The target was the co-chaperone protein HscB homolog from Myxococcota.

Target sequence: MERASSSNDAFGLLGLPAQFDLDPSVIEAAFFDKSKELHPDRFASAPAAERVAALSRSRALNDAYQTLKKPVARAEYLLARAGVTIGDNEQLDPAFLMEILELREELAEARVAKRTSEIEKLCAAMKARRKASLDSLPSLFEANDLSAIKTQLILLRYIDRYLEECDAALDED

Starting minibinder sequence: VDAERAIRLLRSRLRLWRQNPEFDREEDRREVRQFLSFLRGEADGDEELEEAIDEVEEYLRERER

In silico complex, binder last:
């Protein structure tokens, strides 16, 4: 049946169902409720070992929250639970790889020329593509299409790297 | 097949890196290497594409000194 206890993973620590489609406010409320149980005041008179365990659990709870509150991280976590991981050298669809490289060239040319208005336009367009990719995830999880989810997460890695370059370029004078 | 686009892209990237070394970053090289690997599978018999691939690969090898 099951091998691992659900109480040991990020969803179990927060008392949440292991699913992608979770309301951010529900995740936050669960974190807040669980954090109250681990407040230092509850352990003021406890033995030192018990206080250390509470701190360790509080840190694990926070790590779970930081993972699950971000849609991409939540999706990657769920994919990993299903036995599918995303490596450093994942192959992109060749047509998309060519397109993203051309977009990077366009951004680089705009950066070299210091064309801030063009940089802003390129970055806004990529943000729209990011939103579209994220918006596709709920239905893919509903269909349990692990291959399509993995493809979208790989695309999101390239999109996010591009947007990091956008942020760096717009912080320059 | 988009060989002409690929050739323009590779040569543009090479010019960018040679003229602007600060744009030559490890993550960008990784992406270019993945693209080169794909192009090698597609370049059968296209001499100009193979030449463009060779030029970028030579640049990448020079970075290992």
């Amino acid at each position: 049946m099951e091998r691992a206890s659900s109480s040991n993973d990020a969803f179990g620590l927060l008392g949440l169902p292991a699913q992608f489609d979770l309301d951010p406010s529900v995740i936050e409320a669960a974190f807040f409720d669980k954090s109250k149980e681990l407040h230092p005041d509850r352990f003021a008179s406890a033995p030192a070992a018990e206080r250390v365990a509470a701190l360790s659990r509080s840190r694990a709870l926070n790590d779970a929250y930081q993972t699950l509150k971000k849609p991409v991280a939540r999706a990657e976590y769920l994919l990993a639970r299903a036995g599918v991981t995303i490596g450093d050298n994942e192959q992109l669809d060749p047509a998309f790889l060519m397109e993203i490289l051309e977009l990077r060239e366009e951004l680089a040319e705009a950066r070299v020329a210091k064309r801030t208005s063009e940089i802003e336009k390129l970055c806004a367009a990529m943000k729209a593509r990011r939103k579209a990719s994220l918006d596709s995830l709920p239905s893919l999880f509903e269909a349990n299409d692990l291959s399509a989810i993995k493809t979208q997460l790989i695309l999101l890695r390239y999109i996010d790297r591009y947007l990091e370059e956008c942020d760096a370029a717009l912080d320059e004078d | 097949v988009d060989a002409e686009r690929a050739i323009r892209l590779l040569r543009s990237r090479l010019r960018l890196w040679r003229q602007n070394p600060e744009f030559d970053r490890e993550e960008d090289r990784r992406e270019v290497r993945q693209f080169l690997s794909f192009l090698r599978g597609e370049a059968d018999g296209d001499e100009e594409l193979e030449e463009a691939i060779d030029e970028v690969e030579e640049y990448l090898r020079e970075r290992e000194r």

All structures and binding effects described here were computed rather than measured.

The sequence containing p.Leu16Tyr and p.Glu22Ser was predicted to bind more loosely than the starting design, the first reference. Tyr16 kept leucine's contact with target Ala108 and added a hydrogen bond to Arg111, while position 22 stayed unengaged. However, binder Phe23 left target Ala108 and Val112 for Glu165 and Ala168, suggesting that the larger ring displaced the neighboring loop.

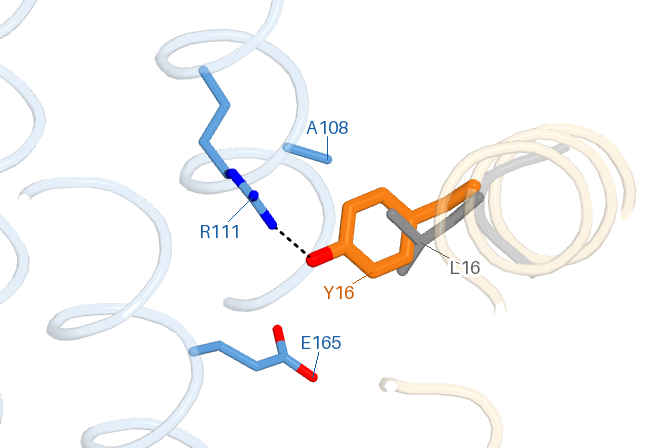
Binder p.Leu16Tyr near target Ala108, Arg111 and Glu165, with the old binder overlaid on the new pose (old side chain gray, new orange, target residues blue). These views use one predicted model apiece and draw its polar contacts as dashes; only those that persist from model to model count as bonds in the text.

Here is what p.Arg13Glu, p.Arg25Val, p.Arg30Gly and p.Phe38Glu did: they lowered predicted affinity. In helix 1, Arg13's salt bridge with target Glu105 became a pairing of like charges, a plausible cost. Val25 and Gly30 made no lasting contact. Glu38 stayed against target Pro94 and hydrogen-bonded to the Leu92 backbone, evidently without compensating.

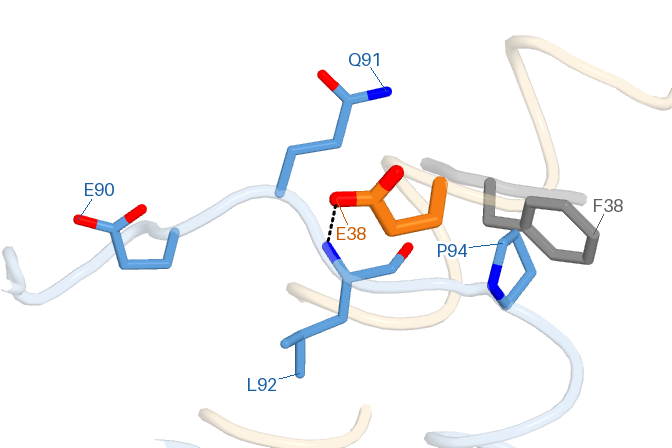
Binder p.Phe38Glu near target Gln91, Leu92 and Pro94.

The p.Asn20Thr and p.Gln34Glu mutations essentially spared predicted affinity. Loop residue 20 still only grazed target Val112. In helix 2, Glu34, similar in shape to glutamine, preserved both the packing against target Leu97 and the hydrogen bond to Tyr158.

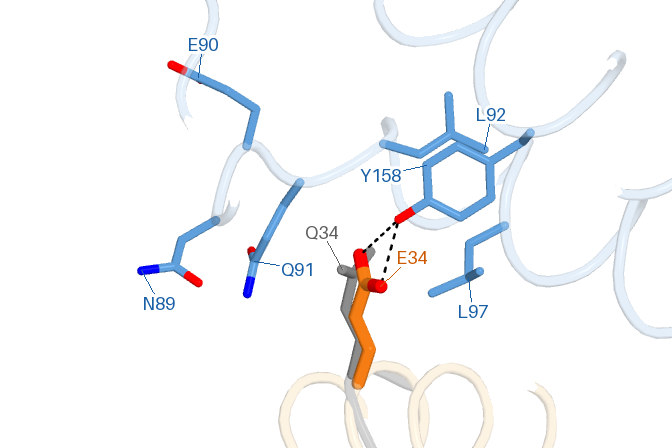
Binder p.Gln34Glu near target Leu97 and Tyr158.

With p.Ala6Gln and p.Glu27Gln, the mutant's computed affinity was roughly maintained. The longer Gln6 reached target Met98. Gln27 still lay against target Arg161 but could no longer form a salt bridge, so that bridge appeared dispensable, unless the new contact offset its loss.

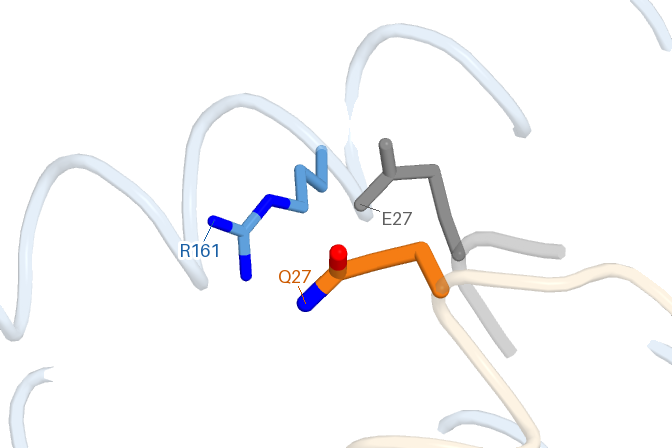
Binder p.Glu27Gln beside target Arg161.

The combination of p.Ser12Ala, p.Asn20His, p.Glu31Asp and p.Gln34Glu can be thought of as a predicted upgrade to binding, and it became the reference. His20 settled against target Val112, which asparagine had merely brushed. The shorter Asp31 retained the salt bridges to target Arg104 and Arg161, while Ala12 and Glu34 gave up hydrogen bonds to Glu105 and Tyr158, respectively. The histidine's packing may have helped, but no mutation was tested alone.

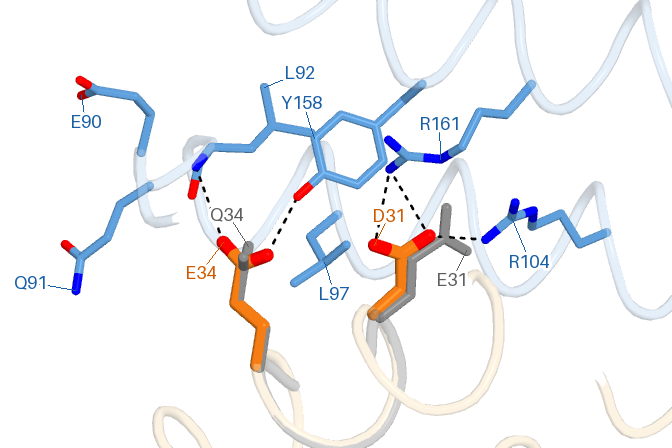
Binder p.Glu31Asp and p.Gln34Glu near target Leu97, Arg104, Tyr158 and Arg161.

The sequence containing p.Phe23Leu and p.Glu34Met bound about as tightly as the reference in the prediction. Leu23 largely withdrew from the target patch of Ala108, Arg111 and Val112 that the ring had covered, whereas Met34 added target Leu92 to its contact with Leu97. Nonpolar contact lost at one end may have been recovered at the other.

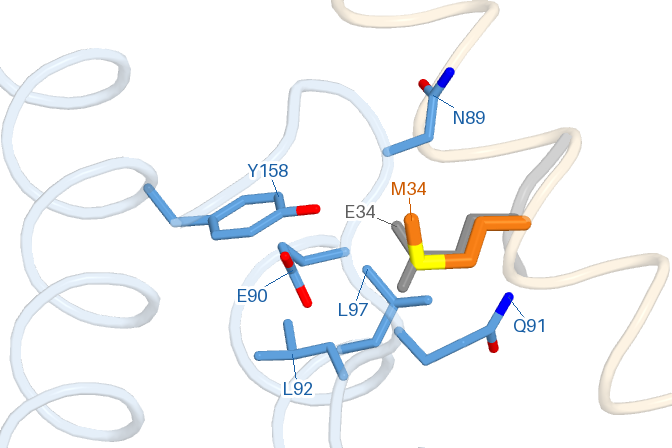
Binder p.Glu34Met near target Leu92 and Leu97.

Together, p.Arg5Glu and p.Asp28Gly lowered modelled affinity. Glu5 still touched target Met98, but now set a negative charge beside Glu102, formerly Arg5's salt-bridge partner. Gly28, with no side chain, lost the bridge to target Arg104. Both mutations removed charge complementarity, which probably explained the decline.

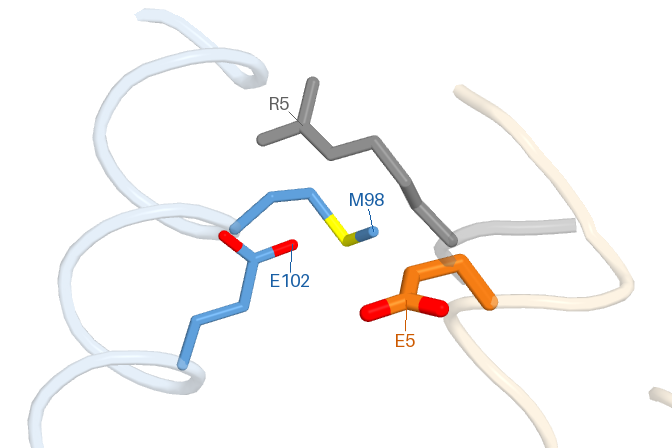
Binder p.Arg5Glu near target Met98 and Glu102.

The p.Ala6Leu, p.Glu27Phe, p.Asp31Asn and p.Phe38Tyr mutations severely compromised predicted affinity. Leu6 reached target Met98, and Phe27 and Tyr38 stayed against Arg161 and Pro94, respectively. The clearest loss was at Asn31, which shed the salt bridges to target Arg104 and Arg161 and scarcely met Tyr158. Removing the charge with no packing in return was the likeliest cause.

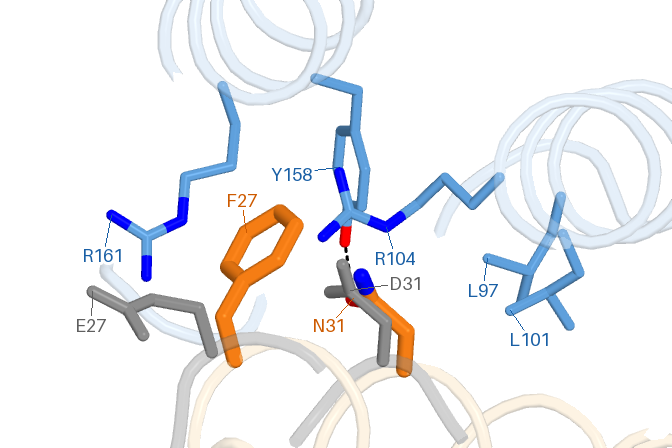
Binder p.Asp31Asn and p.Glu27Phe near target Arg104, Tyr158 and Arg161.

With p.Leu16Arg and p.Arg30Trp, the mutant's predicted affinity held about level. Arg16 kept the contact with target Ala108 and formed a salt bridge with Glu105, but binder Leu9 and Arg13 stopped packing against that glutamate. Trp30 removed a like charge near target Arg161 without finding a partner. Contacts seemed to be traded more than gained.

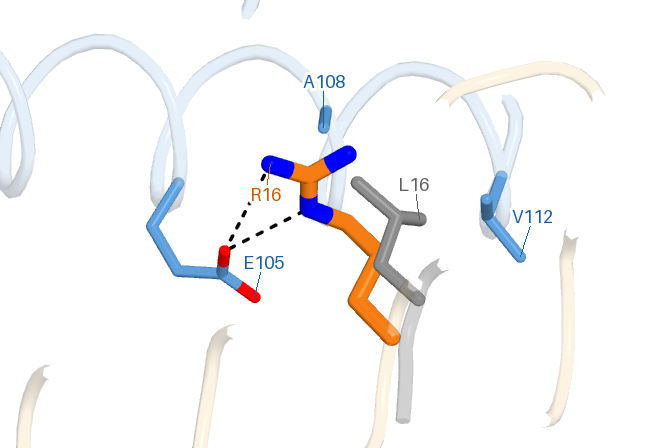
Binder p.Leu16Arg near target Glu105 and Ala108.

The set of p.Arg5Gln, p.Arg25Lys, p.Glu34Asp and p.Phe38Leu amounted to a predicted downgrade to binding. Gln5 reduced the salt bridge with target Glu102 to a hydrogen bond, and Lys25 lost the bridge that Arg25 made to Glu165 in this reference. The shorter Asp34 moved from target Leu97 to Gln91, while Leu38 stayed on Pro94. Any of the losses could have contributed.

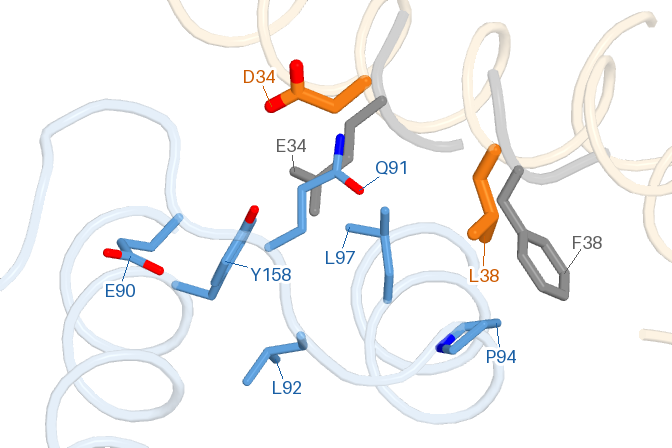
Binder p.Glu34Asp and p.Phe38Leu near target Gln91, Pro94 and Leu97.

The sequence containing p.Phe23Tyr and p.Asp31Met was predicted to bind more tightly and became the reference. Tyr23 covered the same target residues as phenylalanine. Met31 surrendered both of aspartate's salt bridges but packed against target Leu97, Leu101, Arg104 and Tyr158, and binder Arg13 gained a hydrogen bond to the Leu101 backbone. Unlike asparagine, flexible methionine apparently repaid the lost charge with nonpolar contact, although a contribution from Tyr23 could not be excluded.

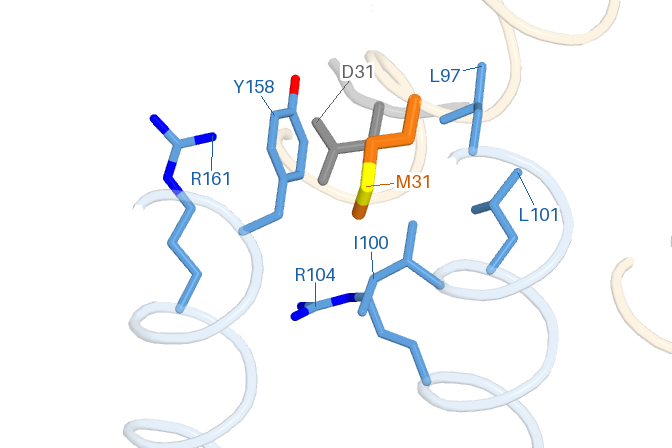
Binder p.Asp31Met near target Leu97, Leu101, Arg104 and Tyr158.

Here is what p.Ala6Phe, p.Arg25His, p.Arg30Glu and p.Phe38Met did to the new reference: they reduced computed affinity. Phe6 reached target Met98 and Met38 remained on Pro94, but His25 lost the salt bridge to Glu165, and Glu30 found no partner. Binder Glu27 and Asp28 also came near target Glu164 and Glu165, respectively, so repulsion between acids may have contributed.

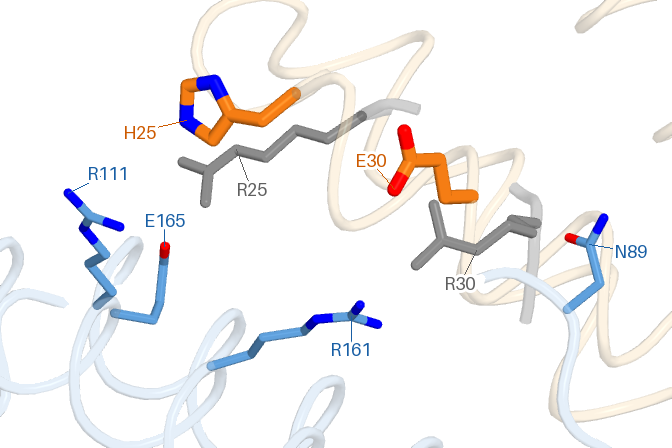
Binder p.Arg25His and p.Arg30Glu near target Arg111, Arg161 and Glu165.

The p.Arg13Leu, p.Leu16Ile, p.Met31Tyr and p.Phe35Tyr mutations compromised predicted affinity. Leu13 packed against target Leu101 but lost the hydrogen bond to its backbone, and Ile16 additionally touched Glu109. Tyr31 left target Arg104, reached Leu92 and Ile100, and hydrogen-bonded to Arg161. Tyr35 kept phenylalanine's contacts with target Leu97, Met98 and Leu101, bringing a hydroxyl to a nonpolar surface, possibly at a cost. Broader contact alone did not account for the result.

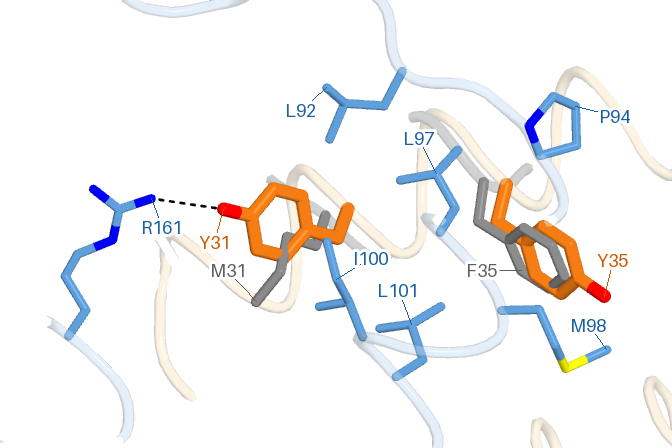
Binder p.Met31Tyr and p.Phe35Tyr near target Leu97, Met98, Leu101 and Arg161.

With p.Leu9Val, p.Arg13His, p.Asp28Ser and p.Phe35Val, the mutant's modelled affinity decreased. Val9 no longer reached target Glu105, and Ser28 replaced the salt bridge to Arg104 with a hydrogen bond. His13 kept arginine's partners and Val35 kept phenylalanine's, but the smaller valines probably covered the surface around target Met98 and Leu101 less fully.

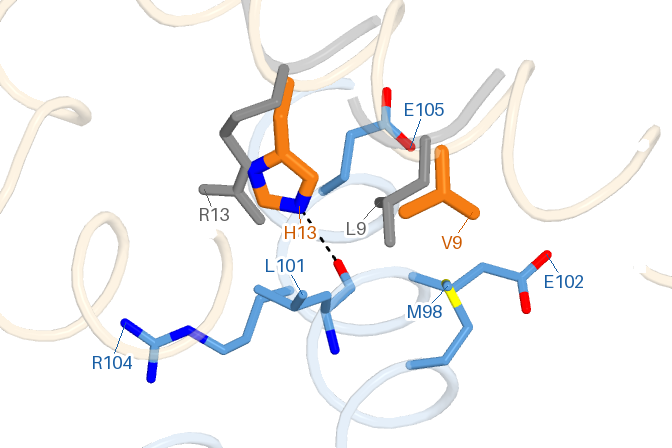
Binder p.Leu9Val and p.Arg13His near target Met98, Leu101, Glu102 and Glu105.

The combination of p.Arg5Gln, p.Arg13Gln, p.Arg30Met and p.Met31Tyr can be regarded as a predicted downgrade to binding. Gln5 lost the salt bridge to target Glu102, Gln13 lost the hydrogen bond to the Leu101 backbone, and Met30 made no steady contact. Tyr31 missed target Leu97 this time, hinting that a rigid ring fitted less consistently than methionine.

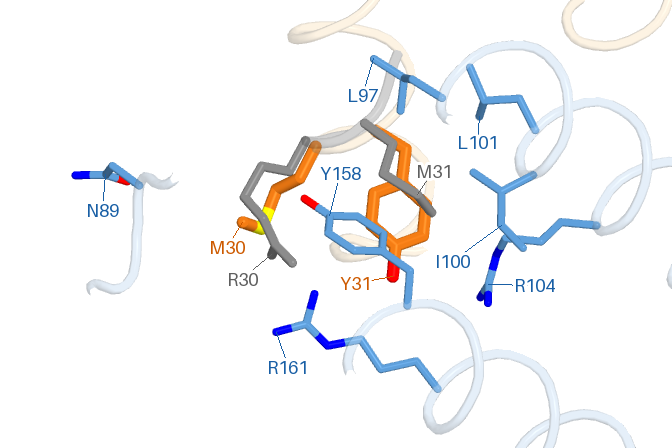
Binder p.Met31Tyr and p.Arg30Met near target Leu97, Leu101, Arg104 and Tyr158.

The sequence containing p.Leu9Phe, p.Tyr23Phe, p.Met31Glu and p.Val32Met was predicted to bind far more loosely. Glu31 restored the salt bridges to target Arg104 and Arg161 but abandoned Leu97 and Leu101. Met32 also lost target Leu101, and Phe9 lost Glu102, while Phe23 kept tyrosine's contacts. Since Glu31 and Phe23 were both present in the starting design, the size of the drop may also have reflected poor fit at positions 9 and 32.

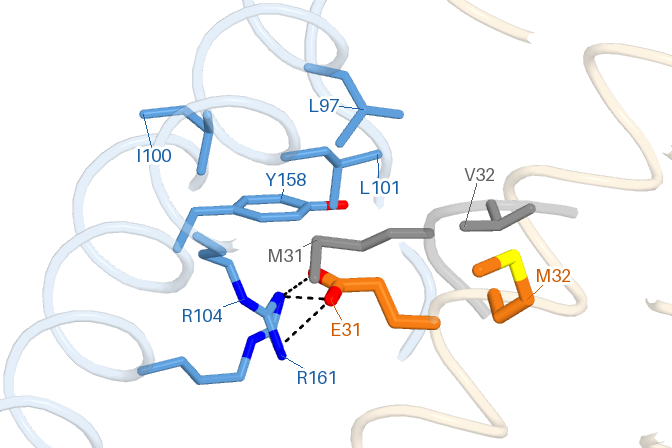
Binder p.Met31Glu and p.Val32Met near target Leu97, Leu101, Arg104 and Arg161.

The best design overall carried p.Ser12Ala, p.Asn20His, p.Phe23Tyr, p.Glu31Met and p.Gln34Glu relative to the start. It had a confidently modelled interface and was predicted to bind more tightly than the starting design.

Final sequence: VDAERAIRLLRARLRLWRQHPEYDREEDRRMVREFLSFLRGEADGDEELEEAIDEVEEYLRERER

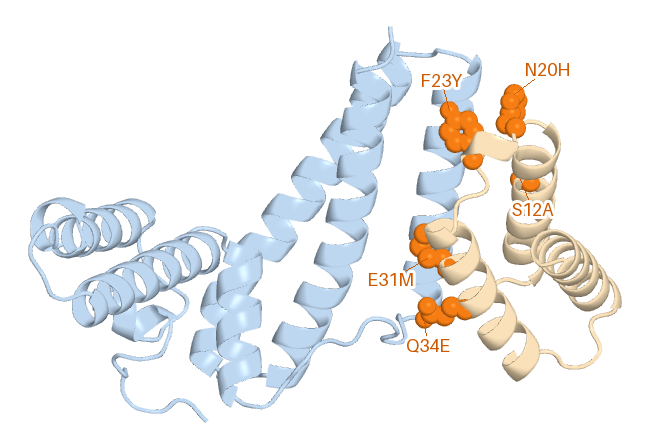
The final complex, with the target pale blue, the binder pale orange and side chains that differ from the start shown as orange spheres.

The predictions favored a binder that covered the target's nonpolar stretch of Pro94, Leu97, Met98 and Leu101 with Leu9, Met31, Val32, Phe35 and Phe38. At position 31, flexible methionine was preferred, an acid was workable, and asparagine and tyrosine appeared only in weaker mutants. Around this core, the favored pattern set binder Arg5 and Arg13 against the acidic target face bearing Glu102 and Glu105, Asp28 against Arg104, and Arg25 against Glu165. Binder Leu16, His20 and Tyr23 covered the target patch of Ala108, Arg111 and Val112, while positions 6, 27, 30 and 34 accepted some variation.

The predictions disfavored acids at binder positions 5 and 13, removing a salt bridge without supplying new packing, resizing the core side chains at 9, 32, 35 and 38, and tyrosine at 16. Because every mutant combined several mutations, these preferences remained inferences.